# Designing a nanobody against a MarR family regulator

The target is a MarR family DNA-binding transcriptional regulator from Tepidiphilus, possibly one domain of the full protein. Its site consists mostly of helices, with an adjoining loop.

Target sequence: MNTTDHFGVLLHEVARSWRTELDRRLRHLGLSQSQWLVLIKLPEEGLTQTALARKVGIEGSTLVRLLDRLQANGWIERRDVPGDRRAKRVVPTAKAKTLQHEVAVIAQALREQLLAGIDPARVAIAAEVLSQLRQKLENLHD

Starting nanobody (VHH): QVQLVESGGGLVQVGGSLRLSCVVSGSISDSDSMGWYRQAPGKRREMVADILWLDYILYAGSVKGRFTISRDNAKKTSYLQMNNVKPEDTGVYYCRLFSGTAYWGQGTQVTVSS

Predicted structure:
Amino acid sequence: MNTTDHFGVLLHEVARSWRTELDRRLRHLGLSQSQWLVLIKLPEEGLTQTALARKVGIEGSTLVRLLDRLQANGWIERRDVPGDRRAKRVVPTAKAKTLQHEVAVIAQALREQLLAGIDPARVAIAAEVLSQLRQKLENLHD
Amino acid sequence: QVQLVESGGGLVQVGGSLRLSCVVSGSISDSDSMGWYRQAPGKRREMVADILWLDYILYAGSVKGRFTISRDNAKKTSYLQMNNVKPEDTGVYYCRLFSGTAYWGQGTQVTVSS
Repeated sequence: MNTTDHFGVLLHEVARSWRTELDRRLRHLGLSQSQWLVLIKLPEEGLTQTALARKVGIEGSTLVRLLDRLQANGWIERRDVPGDRRAKRVVPTAKAKTLQHEVAVIAQALREQLLAGIDPARVAIAAEVLSQLRQKLENLHD
Repeated sequence: QVQLVESGGGLVQVGGSLRLSCVVSGSISDSDSMGWYRQAPGKRREMVADILWLDYILYAGSVKGRFTISRDNAKKTSYLQMNNVKPEDTGVYYCRLFSGTAYWGQGTQVTVSS
């Protein structure tokens, strides 16, 4: 078995393990992985629940349950959208903005630790390959 | 509702400089990726530069050291500074935003004259 036979499986395993370790380092925040993933994708001016569900890649009903808990704990607010009484806009609180920064710091530290001792030129080549694969996947639906 | 509008393209002499801008109409967050791609006549669209989540920056080998990408999230704008341009840099430059899915601008033409 050579490296190309296992590339997709390895990519999935590495991505999953990386996210699991990041979640472990964020455990002190008292948030599930699903919760902090929603928060980091939320822009400062907010998004409708429909747009946020699409951005996170989960079903709307699943997002609603996550938002209920996030709102109860002071991470987000829901506001009415002018002209659409069925839509709610999700806006991050100051507490959530601080968390977004803390997640970024911890994620950067983890990246530096994992890449330490790996030749930067080889990392750059890997990143170029991943970028090409990303583009090929996007083109499959064009 | 996300729209991307590129500007700053045009004619530039070999060795010259040009700065491209892309303004996003819509909400963006620090976790979104913003980048620049280009397409020369008869060729596939290729990545030029990307700013990923956490400000990790990737350049195509052909532009590394000559081009600089940056973004200003408060202005919802991405910039591509093109220095020491070469004839092979000629093409249509597209702004890209990844926010759950990819969004593309309509493109701006850059022509490098010898």

Numbering is sequential along each chain, not by an antibody scheme. All structures and outcomes here are computed predictions, untested by experiment. Each trial makes replacements in the binder and is compared with the baseline, the best design so far.

## Trial 1: p.Gly100Asp

Gly100, in CDR3, only grazes the target's Arg54 and Lys55. With aspartate, predicted binding is about the same, and the baseline stays. Asp100 forms a salt bridge with Arg54, but the binder's Ser99 loses its hydrogen bond to Lys55 and its Tyr37 stops packing against the target's Gln135. Gain and losses may cancel.

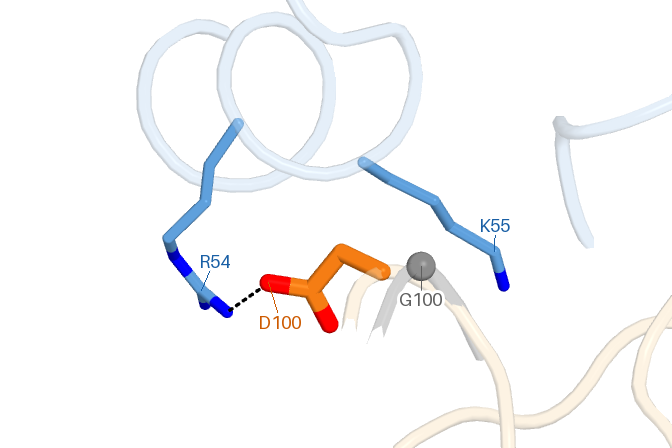
The p.Gly100Asp replacement beside the target's Arg54 and Lys55, with old side chains gray, new ones orange and target residues blue. Here and below, any dashes link polar atoms that lie close in one sampled model; the description keeps to bonds found in a majority of the models.

## Trial 2: p.Ser27Gly

Ser27, in CDR1, rests against the target's Pro43 and Glu45 and hydrogen bonds to the latter. The variant is neither a better nor a poorer predicted binder, and is set aside. Gly27 merely brushes the target, suggesting that the serine's contacts contribute little.

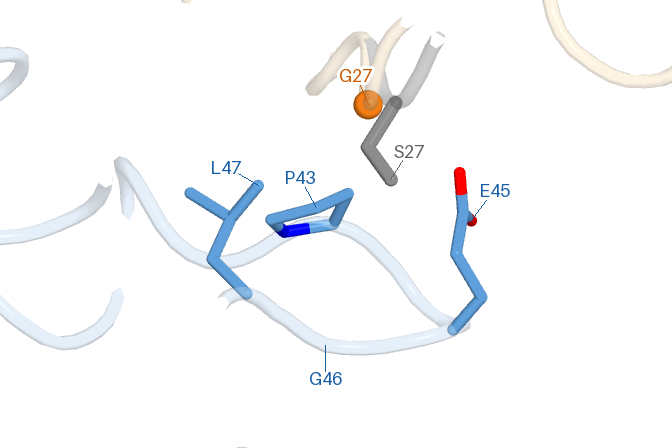
The p.Ser27Gly replacement near the target's Pro43, Glu45, Gly46 and Leu47.

## Trial 3: p.Ser31Thr

Ser31, in CDR1, hydrogen bonds to the backbone of the target's Ile40. Threonine gives a better predicted binder, which becomes the baseline. Thr31 packs against Ile40 in place of that bond. Its extra methyl group probably suits this nonpolar neighbor while adding little bulk.

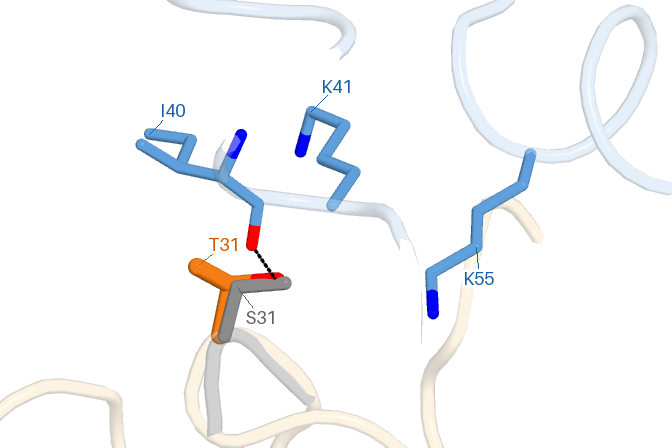
The p.Ser31Thr replacement with the target's Ile40, Lys41 and Lys55.

## Trial 4: p.Ile57Lys + p.Leu58Ile + p.Ser99Asp

In CDR2, Ile57 has no lasting target contact, and Leu58 skims the target's Ala127 and Ser131. Ser99, in CDR3, hydrogen bonds to the target's Lys55. The result is a better predicted binder, and all three replacements are kept.

Asp99 forms a salt bridge with Lys55, Ile58 packs against Ala127, and Lys57 remains uninvolved. The binder's Ser29 gains packing against the target's Lys41, while its Ser27 loses several loop contacts. Charge pairing and closer nonpolar packing are both plausible causes, but the trial cannot separate them.

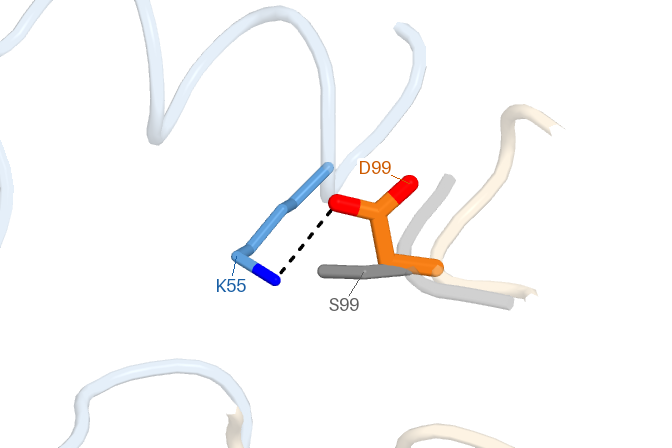
The p.Ser99Asp replacement beside the target's Lys55.

## Trial 5: p.Thr31Gln + p.Asp50Gln + p.Ile58Leu

Thr31 and Ile58 pack against the target's Ile40 and Ala127, respectively, and Asp50, in CDR2, forms a salt bridge with its Arg134. This combination is a far poorer predicted binder and is dropped.

Gln31 still meets Ile40 and adds a hydrogen bond to the target's Lys41, and Leu58 still meets Ala127. Gln50 hydrogen bonds to the target's Ser131 and Arg134 but cannot pair charges. The binder's framework Tyr37 also loses its contacts with Arg134 and Gln135. Disruption around Arg134 is a reasonable explanation, although no replacement is isolated.

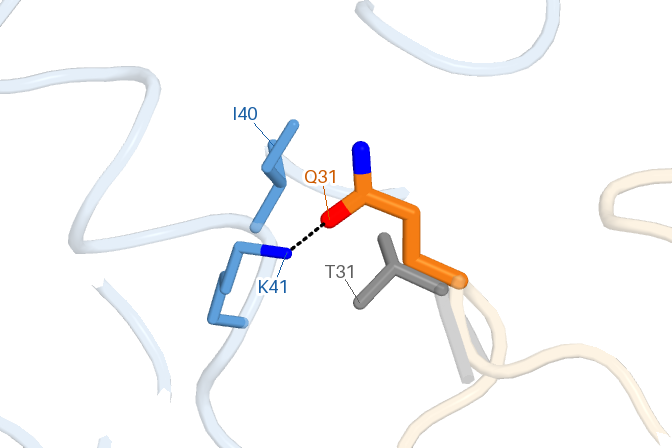
The p.Thr31Gln replacement with the target's Ile40 and Lys41.

## Trial 6: p.Ser27Asp + p.Thr31Ile + p.Asp32Glu

These CDR1 residues each engage the target: Ser27 hydrogen bonds to Glu45, Thr31 packs against Ile40, and Asp32 forms a salt bridge with Lys55. Together the replacements make a much poorer predicted binder, so the baseline holds. No reliable complex emerges to show new contacts. Asp27 might repel Glu45, or the larger Ile31 and Glu32 might crowd the loop.

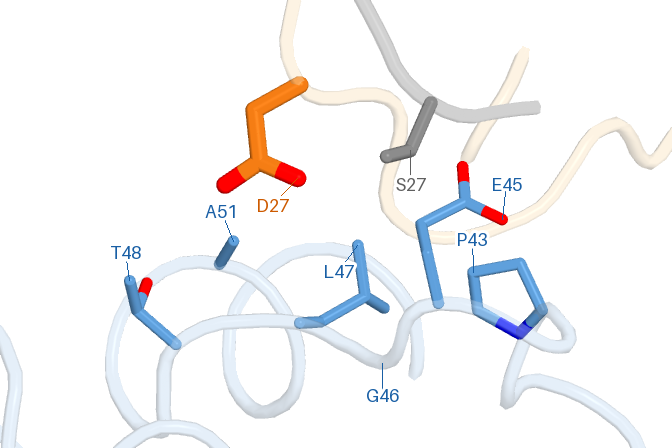
The p.Ser27Asp replacement, laid onto the earlier design's pose, near the target's Pro43, Glu45, Gly46 and Leu47.

## Trial 7: p.Thr31Asn + p.Asp32Ser + p.Asp99Ser

Thr31 lies against the target's Ile40, while Asp32 and Asp99 both pair with its Lys55. A far poorer predicted binder results and is discarded. Its position on the target is uncertain. Removing both acidic partners of Lys55 is a likely cost, though Asn31 may contribute.

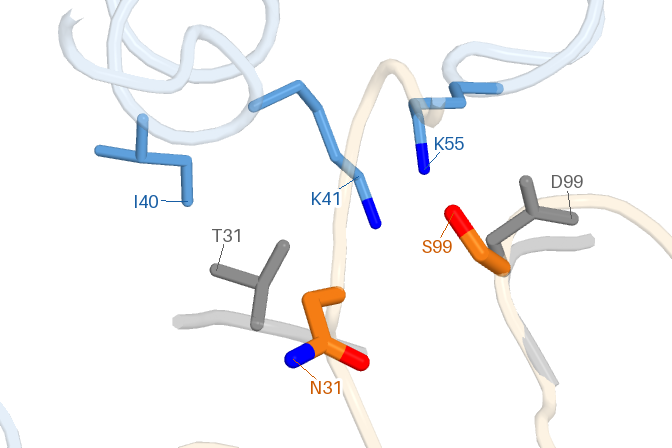
The p.Thr31Asn and p.Asp99Ser replacements, laid onto the earlier design's pose, with the target's Ile40, Lys41 and Lys55.

## Trial 8: p.Phe98Tyr

Phe98, in CDR3, makes only glancing contact with the target's Glu138. Tyrosine leaves predicted binding essentially unchanged and is not adopted. Tyr98 packs against Glu138, but the added contact appears to be worth little.

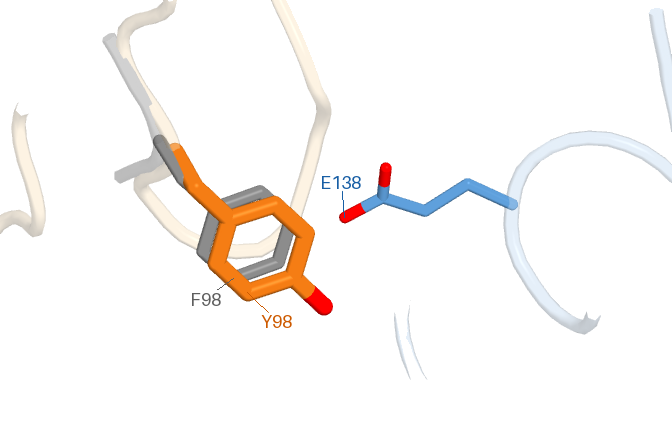
The p.Phe98Tyr replacement beside the target's Glu138.

## Trial 9: p.Ser33Thr + p.Leu52Gln + p.Tyr103Leu

Ser33, in CDR1, has no persistent target contact. Leu52, in CDR2, grazes the target's Arg134, and Tyr103, in CDR3, grazes its Arg54. The variant is a better predicted binder and takes over as the baseline.

Thr33 only brushes Arg134, and neither Gln52 nor Leu103 holds a contact. The binder's Thr31 gains packing against the target's Lys41, while its Lys76 loses a salt bridge to the target's Glu45. These contacts do not clearly explain the gain, which may come from changes in loop shape.

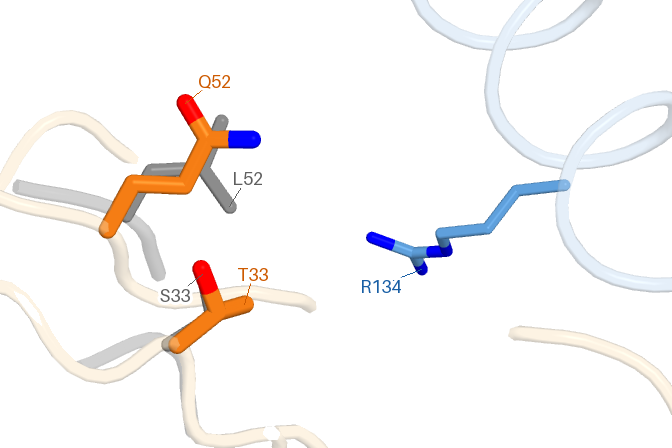
The p.Ser33Thr and p.Leu52Gln replacements near the target's Arg134.

## Trial 10: p.Thr31Ser + p.Gln52Tyr + p.Leu103Tyr

Thr31 now packs against the target's Ile40 and Lys41, whereas Gln52 and Leu103 have no steady partners. The replacements yield a much poorer predicted binder, and none is kept.

Ser31 returns to hydrogen bonding with the Ile40 backbone, Tyr52 finds no partner, and Tyr103 skims the target's Arg54. The binder's Ser29 lets go of Lys41, and its Arg44 approaches the target's like-charged Lys136. Losing the threonine's packing probably matters, as trial 3 suggests, but may not be the whole cause.

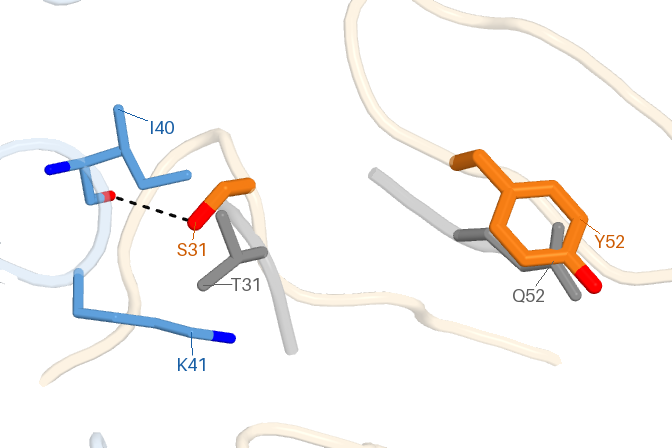
The p.Thr31Ser and p.Gln52Tyr replacements, with the target's Ile40 and Lys41.

## Trial 11: p.Thr33Trp

Thr33 lies just within reach of the target's Arg134. With tryptophan, the design is a far poorer predicted binder, and threonine stays. Trp33 packs against Arg134, but the binder's Arg96 no longer does. The large ring probably disturbs the arrangement around this arginine, so a new contact need not be a gain.

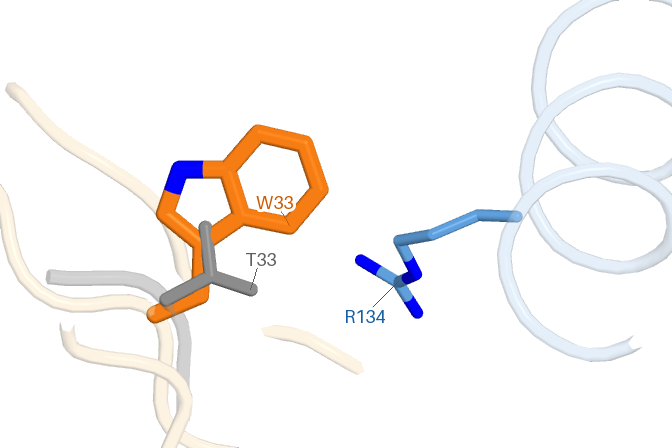
The p.Thr33Trp replacement beside the target's Arg134.

## Trial 12: p.Ser29Asn + p.Thr33Phe + p.Leu54Lys

Ser29, in CDR1, hydrogen bonds to the backbone of the target's Lys41 and packs against Lys41 and Lys55. Thr33 grazes the target's Arg134, and Leu54, in CDR2, covers its Ala104, Ala107 and Gln108. The variant is a much poorer predicted binder and is rejected. It cannot be placed with confidence. Phe33 may crowd Arg134 as tryptophan seemed to, and Lys54 would bring charge to a largely nonpolar patch.

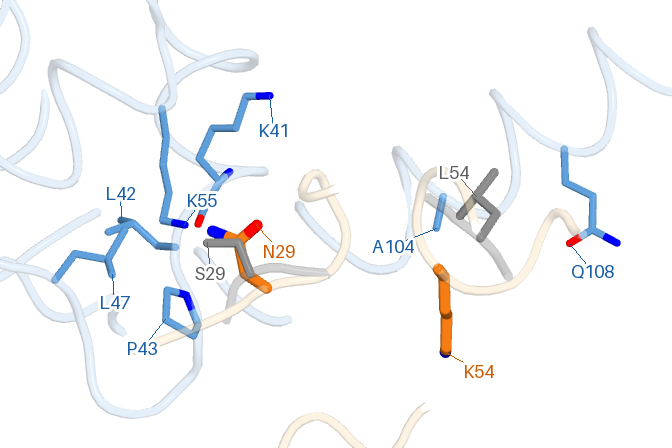
The p.Ser29Asn and p.Leu54Lys replacements, laid onto the earlier design's pose, with target residues including Lys41, Lys55, Ala104 and Gln108.

## Trial 13: p.Thr31Asn

Thr31, which packs against the target's Ile40 and Lys41, is here replaced alone. Asparagine makes a poorer predicted binder, leaving the baseline in place. Asn31 hydrogen bonds to the Ile40 backbone and to Lys41, and still packs against Lys41, but no longer against Ile40. As with serine, hydrogen bonding seems an inadequate substitute for threonine's compact nonpolar contact.

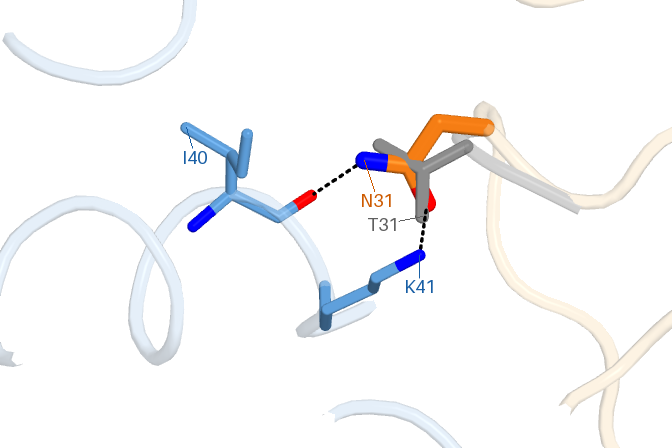
The p.Thr31Asn replacement with the target's Ile40 and Lys41.

## Trial 14: p.Ser29Tyr + p.Leu54Phe + p.Tyr56Lys

Ser29 sits against the target's Lys41 and Lys55, and Leu54 against its Ala104, Ala107 and Gln108. Tyr56, in CDR2, packs against the target's Arg111. This set gives a far poorer predicted binder and is not carried forward. With no dependable complex to inspect, the cause is open: the new rings may be too large, or Lys56 may repel Arg111.

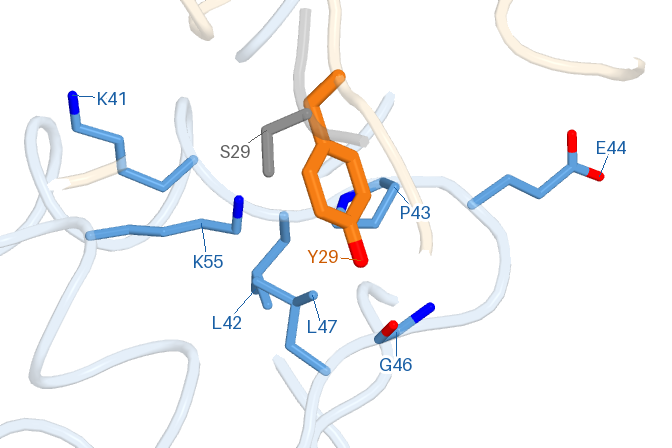
The p.Ser29Tyr replacement, laid onto the earlier design's pose, with target residues including Lys41, Pro43 and Lys55.

## Trial 15: p.Trp53Phe + p.Ile58Thr + p.Asp99Ser

Trp53, in CDR2, spans the target's Ile40, Val103 and Ala107, and Ile58 meets its Ala127. Asp99 now forms a salt bridge with the target's Arg54 and packs against its Lys55. The outcome is a much poorer predicted binder, and the baseline stands. The binding arrangement is unresolved, but a smaller ring, a more polar residue 58 and a lost charge could each weaken the interface.

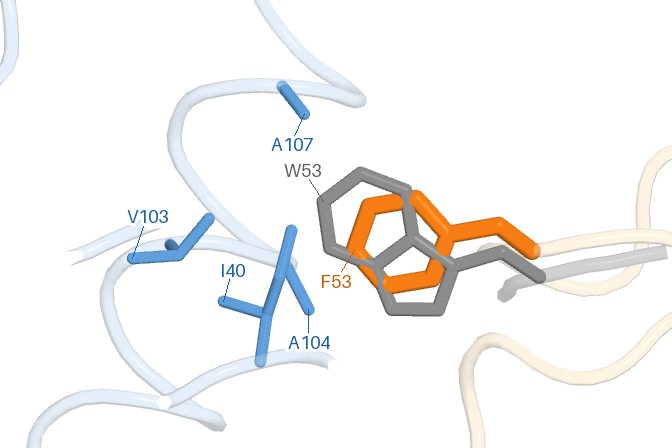
The p.Trp53Phe replacement, laid onto the earlier design's pose, with the target's Ile40, Val103, Ala104 and Ala107.

## The resulting design

The best design is that of trial 9, carrying p.Ser31Thr + p.Ser33Thr + p.Leu52Gln + p.Ile57Lys + p.Leu58Ile + p.Ser99Asp + p.Tyr103Leu. It is a far better predicted binder than the start, with a confidently modelled interface.

Final sequence: QVQLVESGGGLVQVGGSLRLSCVVSGSISDTDTMGWYRQAPGKRREMVADIQWLDYKIYAGSVKGRFTISRDNAKKTSYLQMNNVKPEDTGVYYCRLFDGTALWGQGTQVTVSS

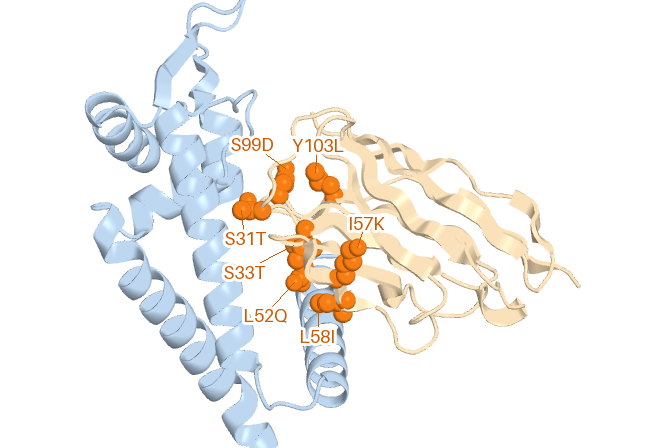
The final complex, with the target pale blue, the binder pale orange and side chains that differ from the start as orange spheres.

## What this target wants from a binder

The predictions favor acidic partners for the target's basic residues: Asp32 for Lys55, Asp99 for Arg54 and Lys55, and Asp50 for Arg134. The binder's Tyr37 also hydrogen bonds to Arg134, and its Arg96 pairs with the target's Glu138.

They also favor well-fitted packing. The clearest case is the binder's Thr31 against the target's Ile40 and Lys41, where it outdoes serine and asparagine. The binder's Trp53 and Leu54 cover the target's patch of Ile40, Val103, Ala104 and Ala107, while Tyr56 meets the target's Arg111 and Ile58 its Ala127. A small Ser29 fits beside the target's Lys41.

The predictions argue against a bulky ring at binder position 33. More tentatively, because the evidence comes from combined replacements, they discourage neutralizing the three aspartates, enlarging residue 29, shrinking Trp53 or placing lysine at 54 or 56.